Student: The target is a DUF4440 domain-containing protein, with this sequence: MKKVLKLLLVFLILISTEAHTQTKSKEIMEADKIAIEKSQILAVTRQFTKLMIDRDITGLNKIVDLNFTLTHITGYVQSKEEWFSEIDKESMKYYSYEEVKTAVTIDGDKAIFTGQNLLDARIWGTRNNWRLQQTMNLEKRNGNWIILKSVASVF

The starting design is an 82-residue minibinder: ETKYERLYRELNEAIDRLGDALNDGAPPGVIRRNSRELARQARLAKKEYLRVKPGLSKGEQRAFQIAEMSAQHLMDLAAKVN

Tutor: Every structure here is computed rather than measured, and so is every verdict on whether a substitution strengthens, weakens or maintains binding.

Student: What does M69Q do, in the binder's helix 3?

Tutor: Predicted binding is greatly reduced. In the starting design, Met69 rests against the target's Ile73 and Thr74, whereas with glutamine the binder cannot be placed with confidence. The two side chains are similar in length, so the likely problem is a polar amide where a nonpolar group suits the surface. The starting design remains the running best.

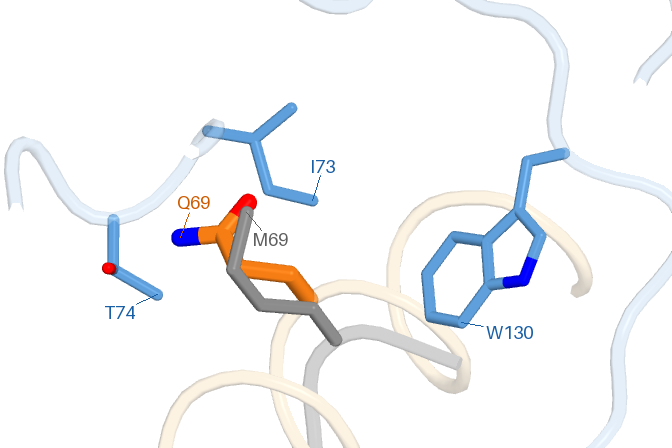
M69Q, with the old side chain in gray, the new one in orange, and target residues Ile73, Thr74 and Trp130 in blue. Throughout, dashed lines are the polar contacts of just the one model drawn; only those that persist from model to model count as bonds in the text.

Student: And I15V, in helix 1?

Tutor: That leaves predicted binding essentially unchanged. The binder's Ile15 lies against the target's Thr126, while valine, one carbon shorter, only grazes Thr126 and Arg127. Close packing here seems to contribute little. Without a gain, the substitution is not carried forward.

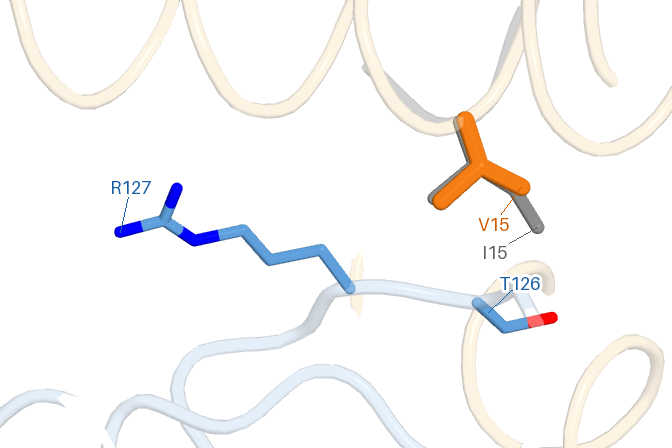
I15V beside the target's Thr126 and Arg127.

Student: How does A67V fare, in helix 3?

Tutor: Predicted binding is about the same. Alanine and valine both touch the target's Thr126, so there appears to be room for a small branched side chain, but it finds no new partner. Ala67 stays.

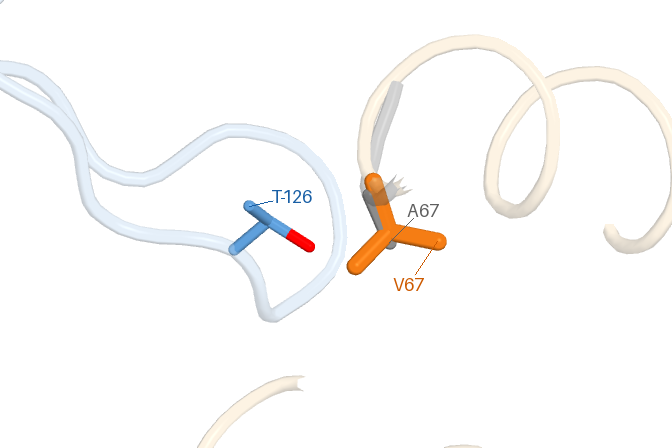
A67V with the target's Thr126.

Student: What about S70Q, a turn further along?

Tutor: It sharply reduces predicted binding. The binder's Ser70 hydrogen-bonds to the target's Asn128 and fits against both Asn128 and Trp130. The glutamine design has no reliable bound arrangement. Glutamine can form hydrogen bonds too, but it is probably too long for a spot where the helix comes so close to the target.

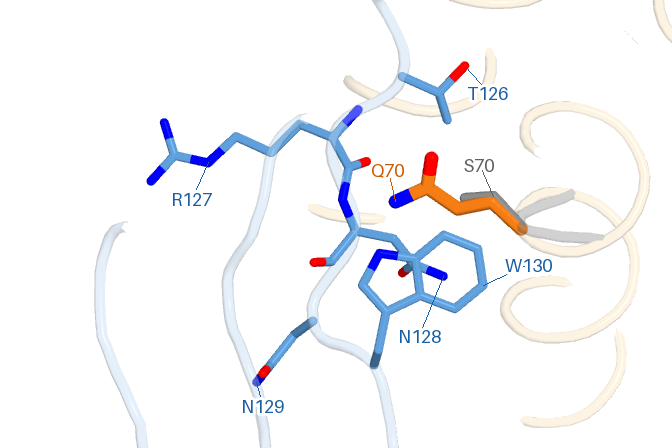
S70Q laid onto the earlier design's pose, with target residues Thr126 through Trp130.

Student: Back at position 67, what happens with A67L?

Tutor: Predicted binding falls steeply. Where Ala67 sits against the target's Thr126, leucine leaves the binder's placement uncertain. Since valine is tolerated, I infer a size limit: leucine reaches further from the backbone and may hold the helix off the target.

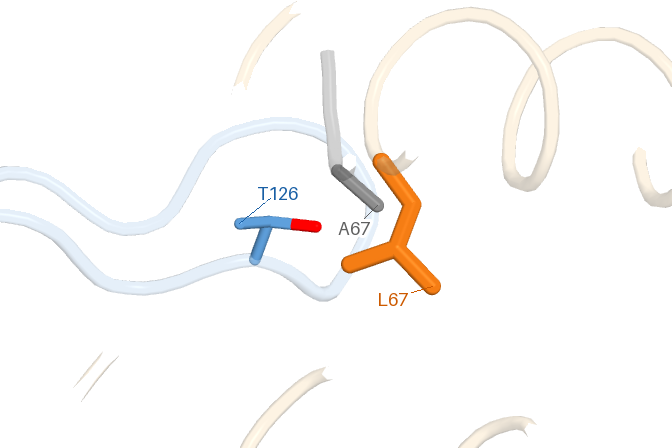
A67L next to the target's Thr126.

Student: What is the effect of A63R, also in helix 3?

Tutor: Predicted binding is reduced. The binder's Ala63 only brushes the target's Trp124, and arginine makes fuller contact with it, so the contacts don't explain the loss. One possibility is that the charged group is partly shielded from water without an acidic partner to compensate.

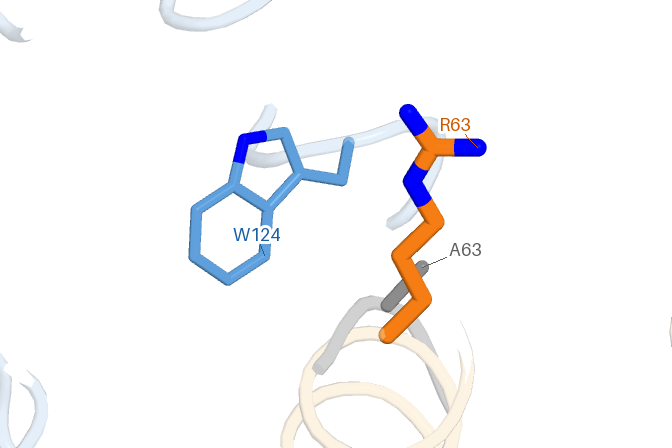
A63R with the target's Trp124.

Student: And arginine at position 67, A67R?

Tutor: This design shows a large reduction in predicted binding. Alanine's contact with the target's Thr126 gives way to a complex too uncertain to interpret. Leucine and arginine differ greatly in chemistry, yet both extend further than valine, which points to crowding. The starting design is still the running best.

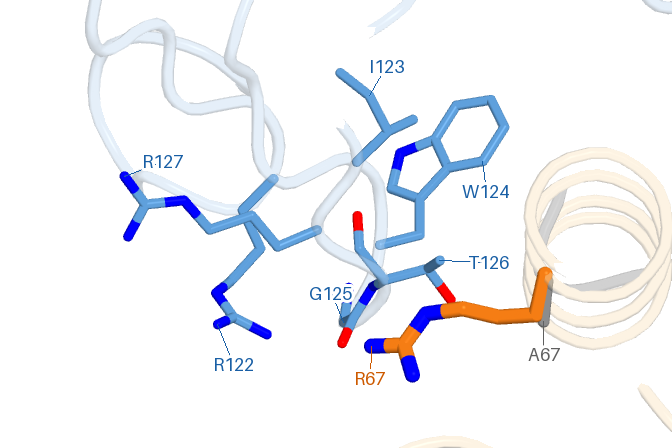
A67R laid onto the earlier design's pose, with target residues Arg122 through Arg127.

Student: What does G59R do, near the beginning of helix 3?

Tutor: It improves predicted binding. Glycine has no side chain and makes no lasting contact with the target here. Arg59 forms a salt bridge with Glu86, on a target helix, and lies against Trp124, in a target loop. Arginine plausibly suits this site because its long stem can cover an aromatic ring while its positive tip meets a carboxylate. Replacing glycine may also steady the helix. This design becomes the running best.

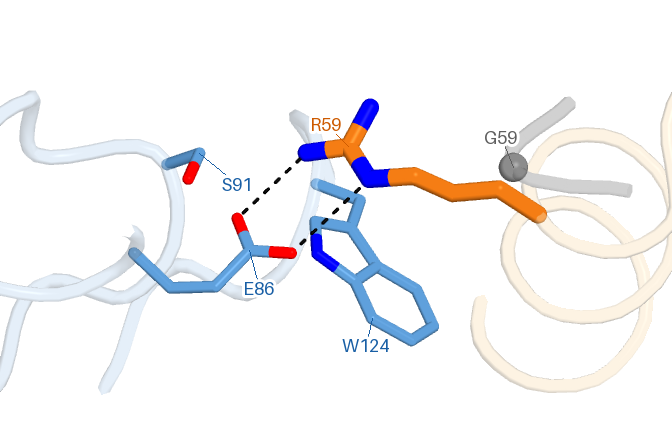
G59R among the target's Glu86, Ser91 and Trp124.

Student: With Arg59 in place, what comes of S70A?

Tutor: Predicted binding is improved. In the running best, Ser70 hydrogen-bonds to the target's Asn128 and to the backbone of Arg127. Alanine gives up those bonds but stays against Asn128 and Trp130, and the binder's His73 gains a hydrogen bond to Asn128. A methyl group may suit the neighboring tryptophan better than a hydroxyl does, and alanine favors helices. The running best now carries G59R/S70A.

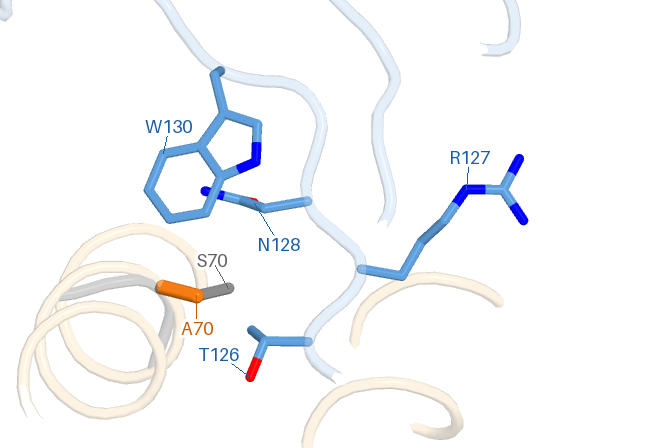
S70A with the target's Thr126, Arg127, Asn128 and Trp130.

Student: What if that alanine becomes tyrosine, A70Y?

Tutor: Predicted binding is reduced. Ala70 touches the target's Asn128 and Trp130, whereas Tyr70 reaches Ile73, Trp130, Arg131 and Val154 and hydrogen-bonds to the Arg131 backbone. The binder shifts, and its Asn23 picks up contacts with the target's Leu118 and Arg131.

Meanwhile, the binder's Tyr8 loses its hydrogen bond to the target's Trp124 backbone, its Asp16 loses a salt bridge with Arg122, and its Gln65 leaves Thr74. The bulky ring apparently makes local contacts at the expense of the wider fit. Ala70 is kept.

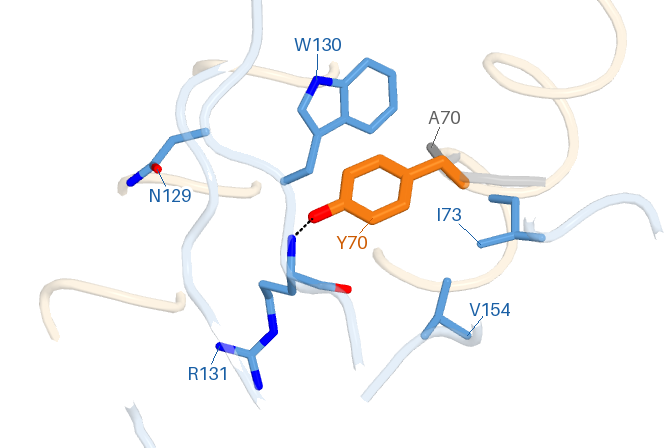
A70Y, with the old binder laid onto the new pose, near the target's Ile73, Trp130, Arg131 and Val154.

Student: How about R62S, in helix 3?

Tutor: Here predicted binding improves. Arg62 lies against the target's Tyr76 and Trp124. Serine keeps both partners and also touches and hydrogen-bonds to Thr74. Elsewhere, the binder's Lys58 and Arg59 now meet Tyr76 and its Asn12 meets Gly125, although its Ile66 loses touch with the target's Ile73. A smaller side chain probably lets the surrounding residues settle closer. The running best becomes G59R/R62S/S70A.

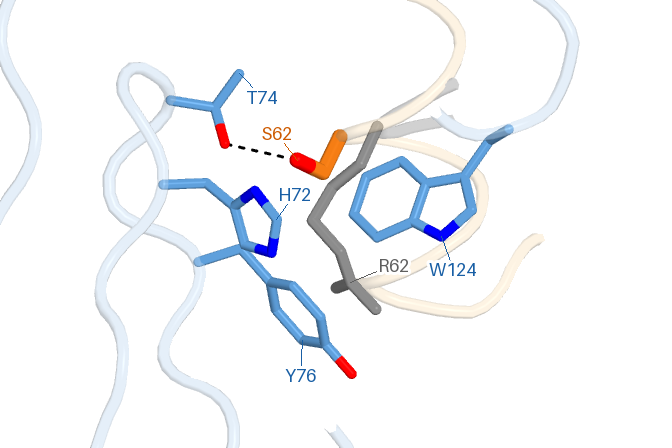
R62S with the target's His72, Thr74, Tyr76 and Trp124.

Student: What does I66L change, one turn along?

Tutor: Predicted binding is effectively unchanged. The binder's Ile66 nestles among the target's Thr74, Trp124, Thr126 and Trp130. Leucine loses Thr126, keeps the others and adds Ile73 and Ile123. This patch seems to accept either shape of a nonpolar side chain of that size. Ile66 is retained.

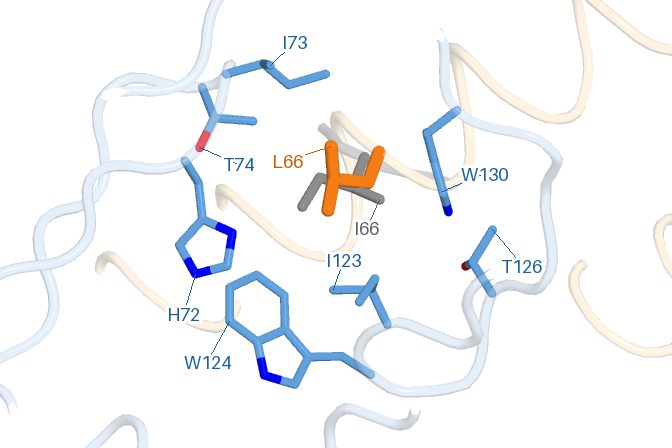
I66L among the target's Ile73, Thr74, Ile123, Trp124, Thr126 and Trp130.

Student: And S62A, which removes the serine's hydroxyl?

Tutor: There is no appreciable change in predicted binding. Alanine loses the hydrogen bond to the target's Thr74 but still touches Thr74, Tyr76 and Trp124. That suggests the benefit of R62S comes mainly from small size, with the hydrogen bond adding little. The running best keeps Ser62.

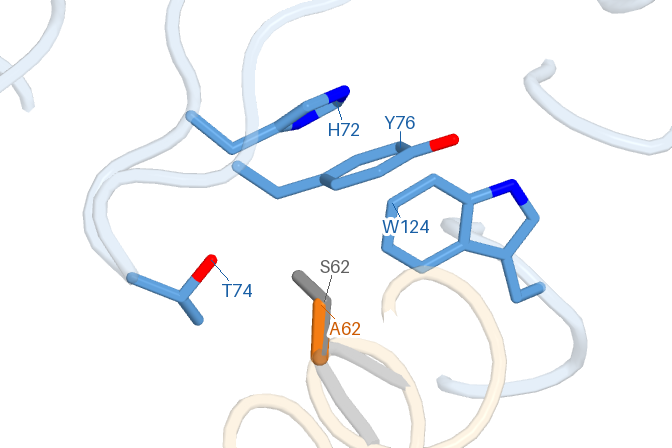
S62A beside the target's His72, Thr74, Tyr76 and Trp124.

Student: How does A63M compare?

Tutor: Predicted binding stays level. In the running best, Ala63 already rests on the target's Trp124. Methionine does the same, and the binder's Ile66 regains contact with the target's Ile73, to no net benefit. A long side chain can evidently fit, so arginine's trouble may be its charge, though that substitution is made in a different background. Ala63 stays.

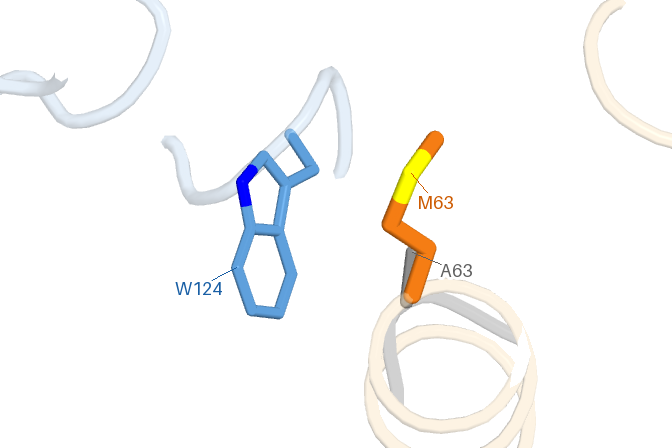
A63M next to the target's Trp124.

Student: What about K58I, early in helix 3?

Tutor: It leaves predicted binding about where it was. Lysine and isoleucine both lean on the target's Tyr76. The contact probably relies on hydrocarbon, which either can supply, more than on lysine's charge. The substitution is not kept.

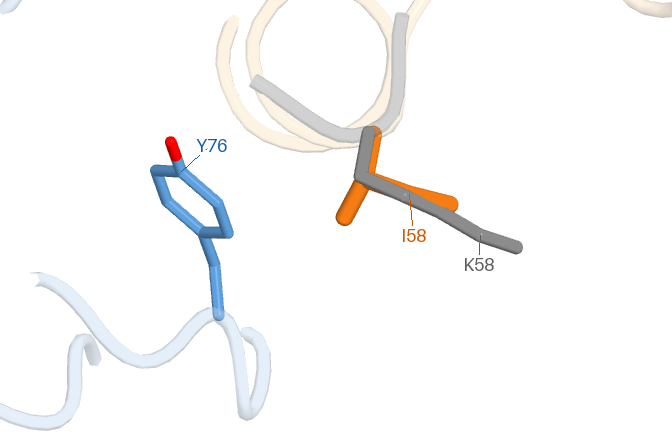
K58I with the target's Tyr76.

Student: Over in helix 1, what does N12S do?

Tutor: Predicted binding is practically unchanged. The binder's Asn12 touches the target's Gly125 and Thr126 and hydrogen-bonds to Thr126, while the shorter serine only skims them. The lost contacts might suggest a penalty, but an exposed hydrogen bond can be worth little when water can replace it. Asn12 remains.

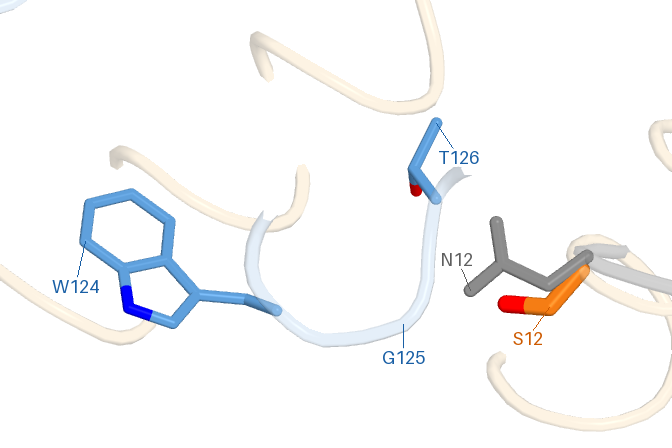
N12S near the target's Trp124, Gly125 and Thr126.

Student: What happens with S62Y?

Tutor: It reduces predicted binding. Tyrosine still contacts the target's Thr74, Tyr76 and Trp124, but the hydrogen bond to Thr74 disappears, and the binder's Lys58 and Arg59 both come away from Tyr76. Alanine lacks that bond without penalty, so bulk is the likelier cause. Like arginine, tyrosine may prop this end of the helix away from the target.

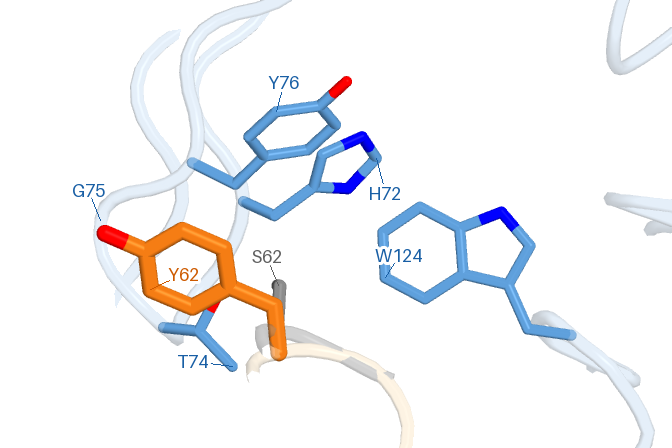
S62Y with the target's His72, Thr74, Gly75, Tyr76 and Trp124.

Student: And A63I?

Tutor: Predicted binding is much the same. Isoleucine, like alanine, sits against the target's Trp124. The binder's Tyr8 gains a hydrogen bond to the target's Thr126 and its Ile66 reaches Ile73, while its Asn12 slips off Gly125. These adjustments seem to add up to little, and the running best stands.

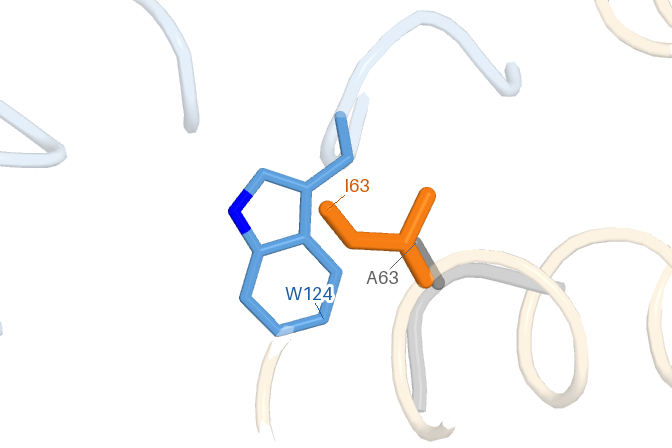
A63I beside the target's Trp124.

Student: Which design is best overall?

Tutor: It is G59R/R62S/S70A, whose predicted binding is greatly improved over the start and whose interface is modelled with confidence.

Its sequence is: ETKYERLYRELNEAIDRLGDALNDGAPPGVIRRNSRELARQARLAKKEYLRVKPGLSKREQSAFQIAEMAAQHLMDLAAKVN

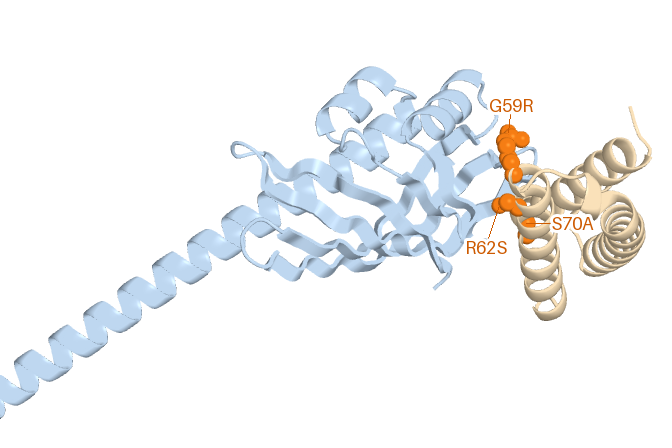
The whole final complex, with the target in pale blue, the binder in pale orange and the side chains of G59R/R62S/S70A as orange spheres.

Student: So what does this target want from a binder?

Tutor: The predictions favor a helix lying close against the target's Ile73, Thr74 and Tyr76 and its stretch from Trp124 to Trp130. On the binder's helix 3, that means arginine at 59 to reach the target's Glu86 and Trp124, isoleucine or leucine at 66, and methionine rather than glutamine at 69. Between them, small side chains do best: serine or alanine at 62, alanine or valine at 67, and alanine at 70.

Around this core, the binder's Tyr8, Asp16 and His73 make polar contacts with the target's Trp124 backbone, Arg122 and Asn128, respectively, though no substitution tests their worth. Binder positions 12, 15 and 58 tolerate the replacements tried, and 63 accepts alanine, methionine or isoleucine.

The predictions argue against arginine at 63, a polar amide at 69, and long or bulky side chains at 62, 67 and 70, where extra reach seems to cost the close fit of the whole helix.